# Designing a minibinder against bacterial shikimate kinase

How can a small protein hold on to a surface that is part oily and part charged? This site on bacterial shikimate kinase poses that problem. Leucines, isoleucines and a phenylalanine lie among polar and charged groups, and a binder must make up for the water it displaces from them.

Target sequence: MKAISLIGFSGIGKSFWSLQFERIGFERICCDDLVERELAKYLKRYSQAGIKTVAAWMGQPYSSGYKEREKKYIRAEKVVMQKIIRKLSGNRRSLAVLDTTGSVIYTGVPVCQSLQRVSQVVYIQPSAQATQQMFERYILDPKPVIWGNQFKQKPGQTDLQALTTCYPRLLKYRAQQYKKYAEVILPYESTSQINFTILDFLHAVLQYK

Starting binder, 73 residues: MNLEELIKSSDDEEVRKLLRRLAEAEVDYFEEQFKKLGNPKEREEEGEVIKERLGKFEKVVLSILEEFEEDEQ

This is the structural model for those sequences.
Amino acid sequence: MKAISLIGFSGIGKSFWSLQFERIGFERICCDDLVERELAKYLKRYSQAGIKTVAAWMGQPYSSGYKEREKKYIRAEKVVMQKIIRKLSGNRRSLAVLDTTGSVIYTGVPVCQSLQRVSQVVYIQPSAQATQQMFERYILDPKPVIWGNQFKQKPGQTDLQALTTCYPRLLKYRAQQYKKYAEVILPYESTSQINFTILDFLHAVLQYK
Amino acid sequence: MNLEELIKSSDDEEVRKLLRRLAEAEVDYFEEQFKKLGNPKEREEEGEVIKERLGKFEKVVLSILEEFEEDEQ
């Protein structure tokens, strides 16, 4: 049985569902934790300066040094994903569920295609309404994210104006990439219903063949 | 078909544990639903929901067993 890889936006339920799989005996692989560990190995002095989270370290795309920190994050994530893919390739009988990062699609086409080979990729897809709510929440308290090529500040824009203008493009780009690699697409609103259980999730995943 | 016999048909202990835990999760779901039901009509509709859920559970069990057979080949 192939491993199951959950992809999608942060806060869409990947952690919740990966924990439900763990409760029934799957090995849960939390990619956020592994990337944080990978970065800590290279960046210990940042924690000494009072930087407590990867997000605080990465900062905003208009800040000096962001692109270099973004590259370090993506390299660390690529290393993590390659290790996971090697582990899964060597054990066909491993019952595993991957709680991937929201930025996994930035690791590149070869990594994402390898993930499709060693696991069944499941995208938890928000509605247009849920997507709009994600945008509104972001603008009230913009947290650092991986932007790739989706951030461009025009002359005369404030930092907040640039974030506000660009973030819908980031959401659209990420949604397109998740859909590109998805083998199973589950509507978020369906998975959030009270009567939708791990049985329903497994049923949907196992029907893909 | 007896679900206990179906689960026991697997020689793989990890598969048997998975199927047992899935059954336990489904029982927990029904226990929560029973606490919410208050009138006779809802109890009758519960019976139809239980039948549908048991059919889905059997399908999932059979699919998991088939996946492990394919992996062995």

All structures and binding effects described here are computed, and none has been measured. Each variant is made from the running best, initially the starting binder, and compared with it.

## The polar patch at target Thr197 and Asp200

What would you expect changing binder Arg53 to Lys to do to binding? It is predicted to weaken it greatly. From helix 3, Arg53 forms a hydrogen bond with target Thr197 and a salt bridge with Asp200. With lysine, the binder cannot be placed on the target with confidence. The positive charge survives, so arginine's longer reach and broad hydrogen-bonding tip probably matter.

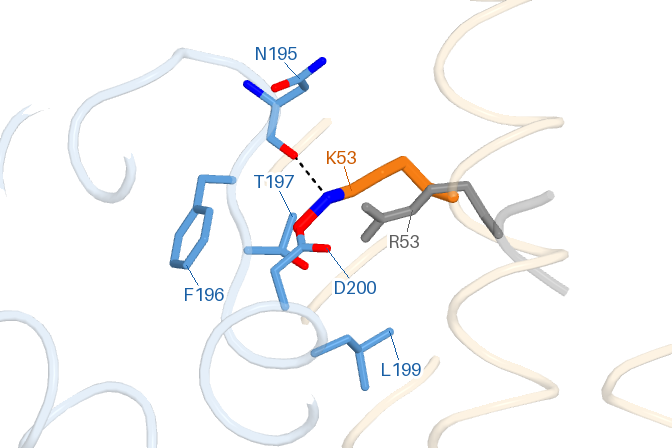
Binder Arg53 to Lys near target Thr197 and Asp200, with the old side chain gray, the new one orange and target residues blue. Dashes in these pictures mark polar contacts in a single prediction; the description keeps to bonds found in a majority of the models.

Consider binder Arg53 to Gly. Does it raise, lower or preserve predicted binding? It lowers it sharply, and again no reliable complex emerges. Glycine has no side chain to offer target Thr197 or Asp200, and its flexibility may also loosen the helix.

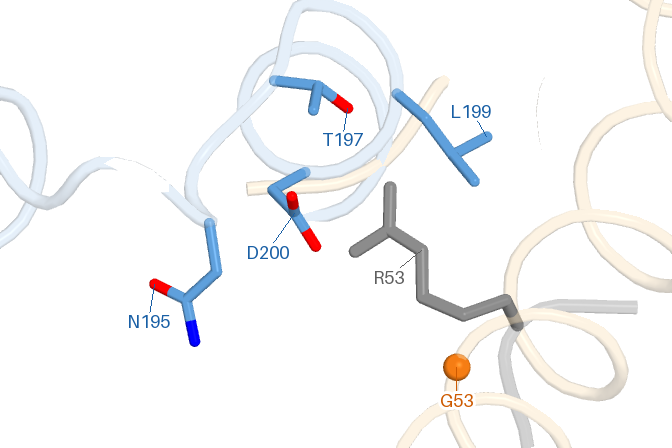
Binder Arg53 to Gly, laid onto the earlier design's pose, near target Thr197 and Asp200.

Is predicted binding worse or better with binder Arg53 to Ser together with Ser63 to Phe? Worse. Serine is probably too short to replace the arginine's bonds. Further along helix 3, a bulky ring replaces the small Ser63, which touched target Leu206. The binding arrangement is uncertain, and the effects of the two changes cannot be separated. The starting binder remains the running best.

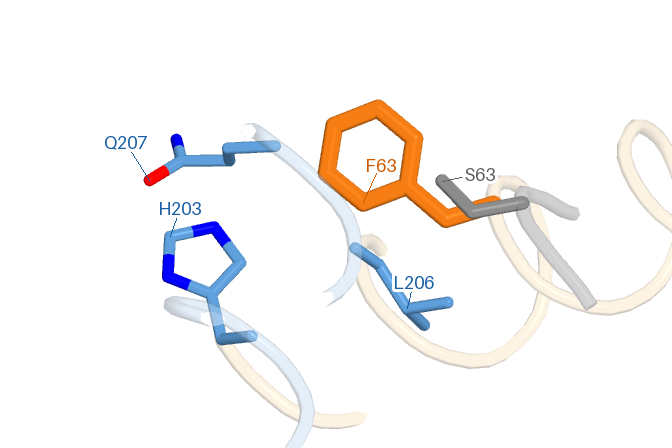
Binder Ser63 to Phe near target His203, Leu206 and Gln207.

## Target Ile24, Leu199 and Arg93

Do binder Arg21 to Met and Val60 to Ser, made together, hurt predicted binding? Yes, severely, leaving no dependable model of the complex. Arg21, on helix 2, lay against target Ile24, while Val60, on helix 3, rested on Leu199 and His203. Methionine could plausibly keep a nonpolar contact, so the small, polar serine is the likelier cause, though the pair cannot establish that.

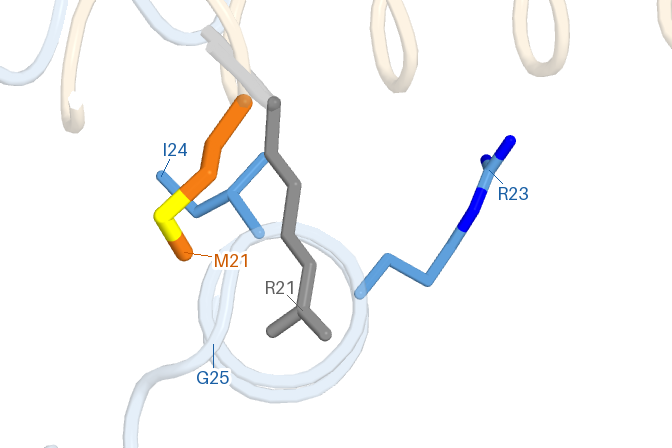
Binder Arg21 to Met near target Arg23, Ile24 and Gly25.

What might binder Asp12 to Ile do to binding? It is predicted to weaken it greatly. Asp12 sits in a loop and forms a salt bridge with target Arg93, which isoleucine cannot do. A branched, oily residue may also distort the loop. The variant has no trustworthy placement, so either explanation is tentative, and the starting binder stays.

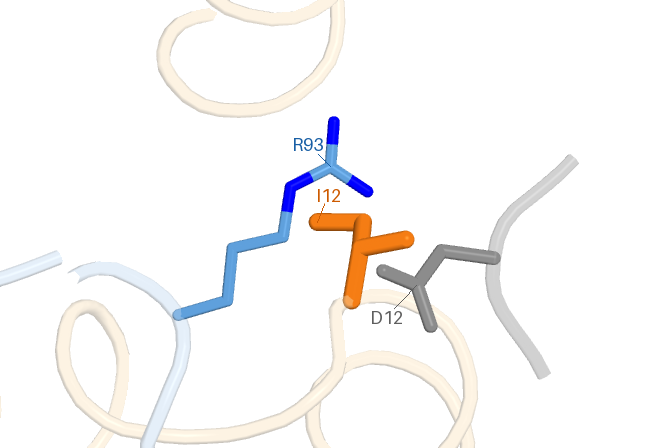
Binder Asp12 to Ile, laid onto the earlier design's pose, near target Arg93.

## The nonpolar surfaces at target Phe26 and Leu199

Consider binder Leu18 to Met. Does predicted binding rise, fall or hold? It rises. Both side chains reach from helix 2 to target Ile24, Phe26 and Leu95, and elsewhere binder Ile64 gains contact with target Met1. Since position 18 keeps the same partners, the benefit may lie in fit: unbranched, flexible methionine can follow an uneven surface. This variant becomes the running best.

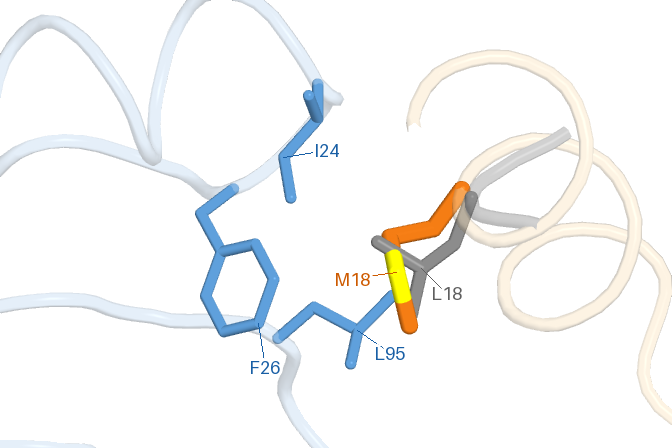
Binder Leu18 to Met beside target Ile24, Phe26 and Leu95.

Is modelled binding worse or better with binder Val60 to Glu? Far worse, and the binder's position becomes uncertain. Valine covered target Leu199 and His203. Glutamate would bring a charge onto that largely nonpolar surface, near the negative Asp200. This and the earlier serine variant both suggest that position 60 needs a hydrophobic side chain.

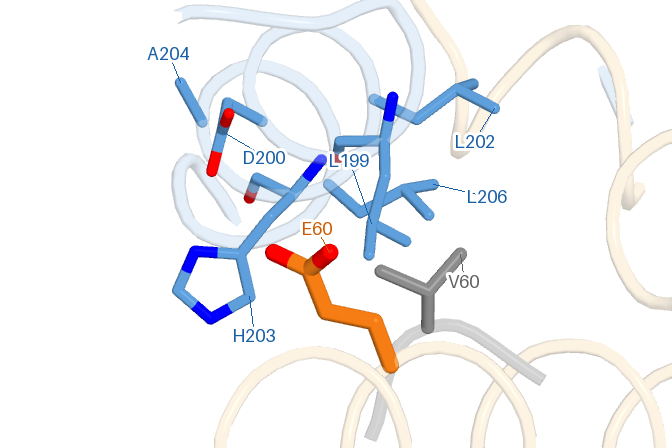
Binder Val60 to Glu, laid onto the earlier design's pose, near target Leu199, Asp200 and His203.

Does combining binder Met18 to Phe with Glu70 to Arg hurt predicted binding? Yes. The ring keeps methionine's partners and also reaches target Met1 and Leu202, but binder Ile64 loses Met1 and binder Phe68 loses Arg93. Glu70, on helix 3, had no persistent contact in the running best, whereas arginine puts a positive charge near target Lys209. Crowding, repulsion or both could be responsible.

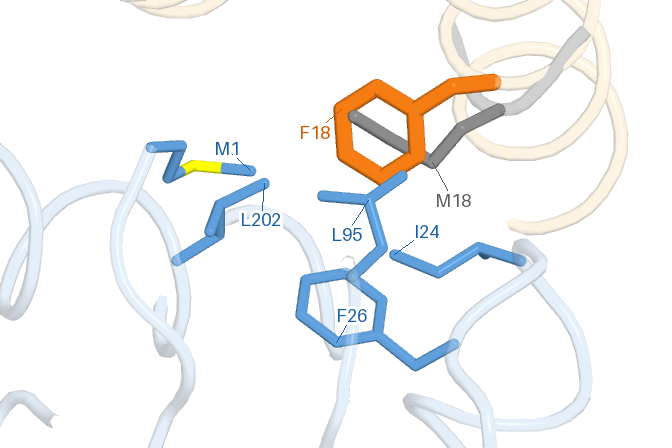
Binder Met18 to Phe among target Met1, Ile24, Phe26, Leu95 and Leu202.

What would you expect from binder Met18 to Ile alone? Weaker predicted binding. Isoleucine still meets target Ile24, Phe26 and Leu95 and adds Gly25, but binder Ile64 parts from target Met1 and binder Asp71 from Arg93. Branching next to the backbone may alter how the helices settle. The Met18 design remains the running best.

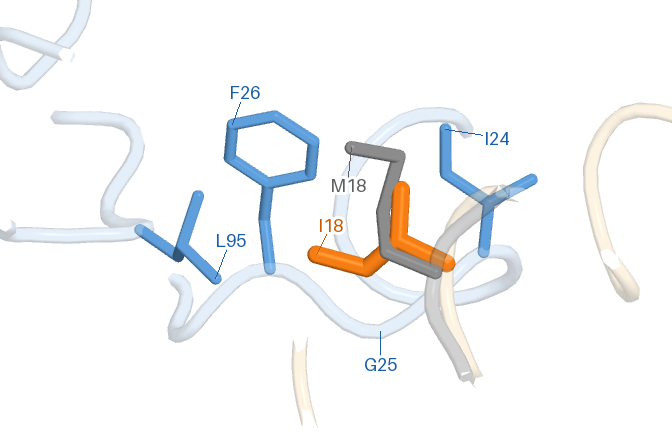
Binder Met18 to Ile beside target Ile24, Gly25, Phe26 and Leu95.

## The binder's tail, at target Met1 and Arg93

Consider binder Asp71 to Ser. Does it raise, lower or preserve predicted binding? It roughly preserves it. Near the end of helix 3, serine keeps aspartate's hydrogen bond to the backbone of target Met1 but gives up its contacts with Arg93, including a backbone hydrogen bond. Those appear dispensable. With no clear gain, the change is not kept.

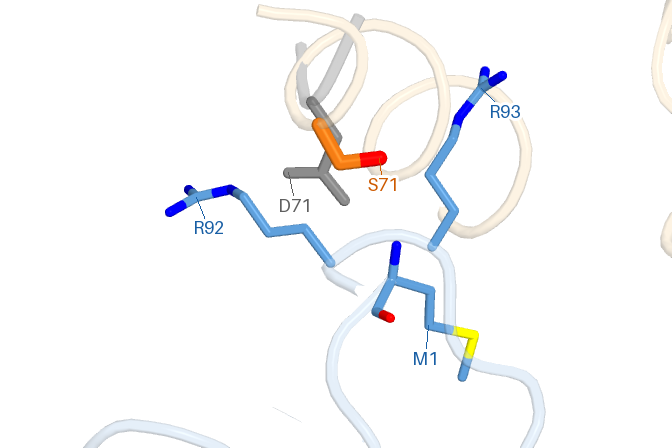
Binder Asp71 to Ser near target Met1, Arg92 and Arg93.

Is predicted binding worse or better with binder Glu72 to Gln? Neither; it is about the same. Glu72 lies against target Arg93 and forms a salt bridge with it, while neutral glutamine finds no lasting partner. A charge pair at a helix end may be worth little because water competes for both groups. Glu72 stays.

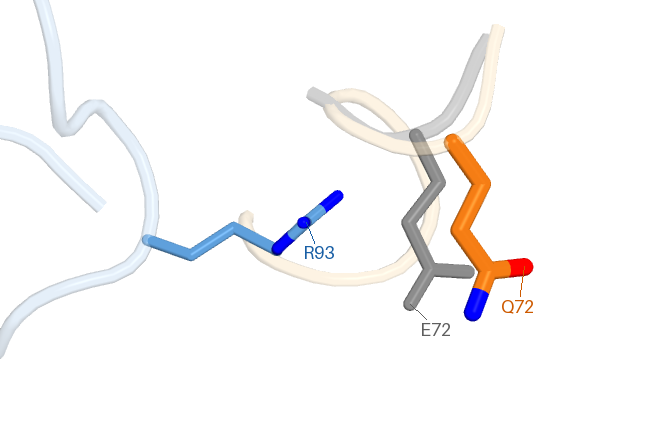
Binder Glu72 to Gln near target Arg93.

## Across helices 2 and 3

Does pairing binder Glu26 to Gln with Tyr29 to Trp hurt predicted binding? Yes. Both sit on helix 2. Glutamine still touches target Leu199 but lacks glutamate's hydrogen bond to Thr197. Tryptophan keeps tyrosine's contact with Thr197 but loses Asn195, and binder Ile64 leaves target Met1. The original pair seems better matched to this polar loop, though neither change is tested alone.

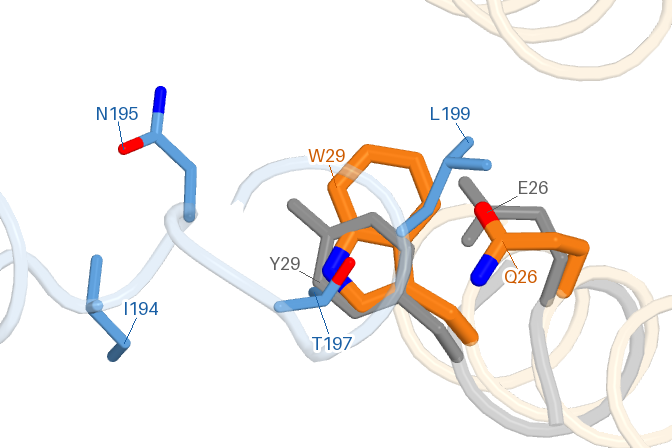
Binder Glu26 to Gln and Tyr29 to Trp near target Ile194, Asn195, Thr197 and Leu199.

What might binder Met18 to Trp with Phe57 to Val do to binding? They are predicted to weaken it. Like phenylalanine at 18, tryptophan extends to target Met1 and Leu202. Valine, on helix 3, still meets Leu199, but with a smaller side chain. Binder Tyr29 and Phe30 make new contacts with the target's loop, while others disappear, including binder Ser63 with target Leu206. The large ring may shift the binder, or valine may cover too little. The Met18 design stays.

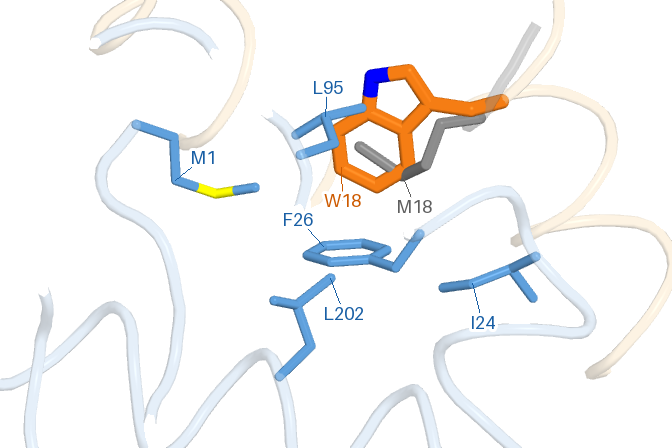
Binder Met18 to Trp among target Met1, Ile24, Phe26, Leu95 and Leu202.

Consider binder Lys56 to Leu together with Glu67 to Ile, both on helix 3. Do they raise, lower or preserve predicted binding? They raise it. Leucine keeps lysine's contacts with target Leu199 and His203 but gives up its salt bridge to Asp200. Isoleucine keeps glutamate's contact with target Met1 and drops Lys209. Binder Phe30 gains target Asn195 and Thr197, while binder Leu22 and Ile64 lose Leu202 and Met1, respectively. Nonpolar side chains probably cover these oily surfaces at less cost than charged ones, which must shed water. The credit belongs to the pair, and this variant becomes the running best.

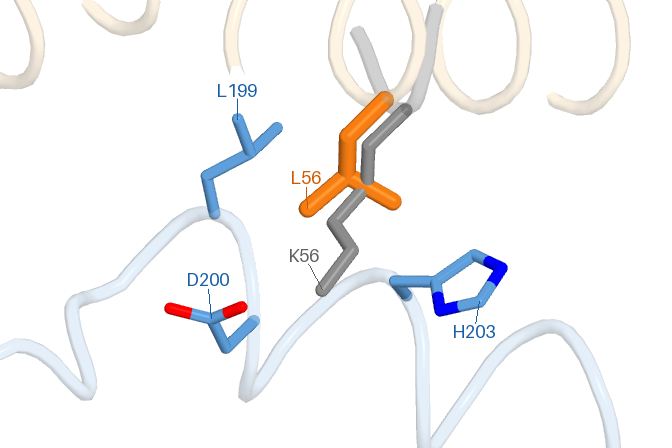
Binder Lys56 to Leu beside target Leu199, Asp200 and His203.

Is predicted binding worse or better with binder Arg21 to Leu? It is essentially unchanged. Either side chain rests against target Ile24, and binder Leu56 picks up a contact with target Asp200. Arginine's hydrocarbon stem probably does the work here, which fits the earlier suspicion that Ser60 cost more than Met21. The change is not kept.

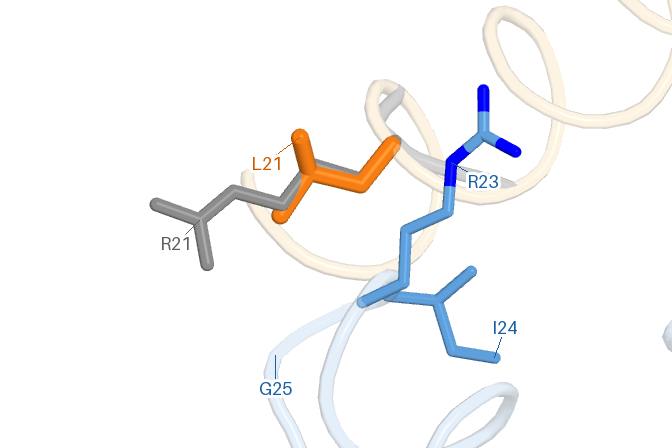
Binder Arg21 to Leu near target Arg23, Ile24 and Gly25.

## What this target wants

The best design overall carries Leu18 to Met, Lys56 to Leu and Glu67 to Ile. It is predicted to bind far better than the starting binder, with a confidently modelled interface.

Final binder: MNLEELIKSSDDEEVRKMLRRLAEAEVDYFEEQFKKLGNPKEREEEGEVIKERLGLFEKVVLSILEIFEEDEQ

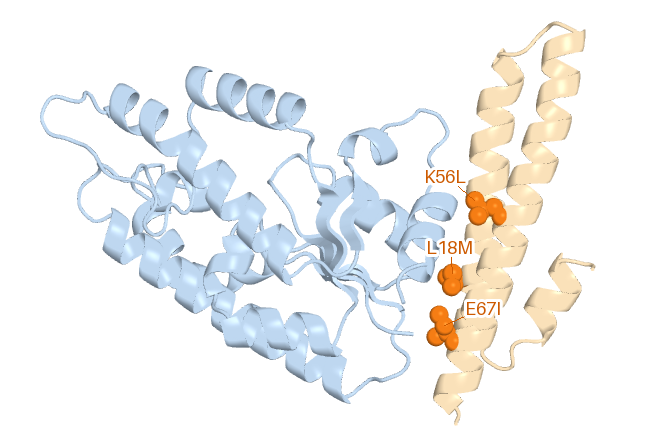
The final complex, with the target pale blue, the binder pale orange and side chains that differ from the start as orange spheres.

The predictions favor broad nonpolar contact beside a precise polar anchor. The anchor is binder Arg53, which engages target Thr197 and Asp200, with binder Glu26 and Tyr29 meeting the same loop. At binder position 18, flexible methionine best suits target Ile24, Phe26 and Leu95. Binder Leu22, Leu56, Phe57 and Val60 cover target Leu199, while binder Ile67 and Phe68 cover target Met1. Binder positions 21, 71 and 72 tolerate the individual changes tried.

The predictions argue against replacing binder Arg53, even with lysine, and against exchanging Asp12 for an oily residue, although its salt bridge is absent from the final model. They disfavor charge at position 60 and isoleucine at 18. On the weaker evidence of paired changes, they also disfavor serine at 60, aromatic rings at 18 and a positive charge facing target Lys209.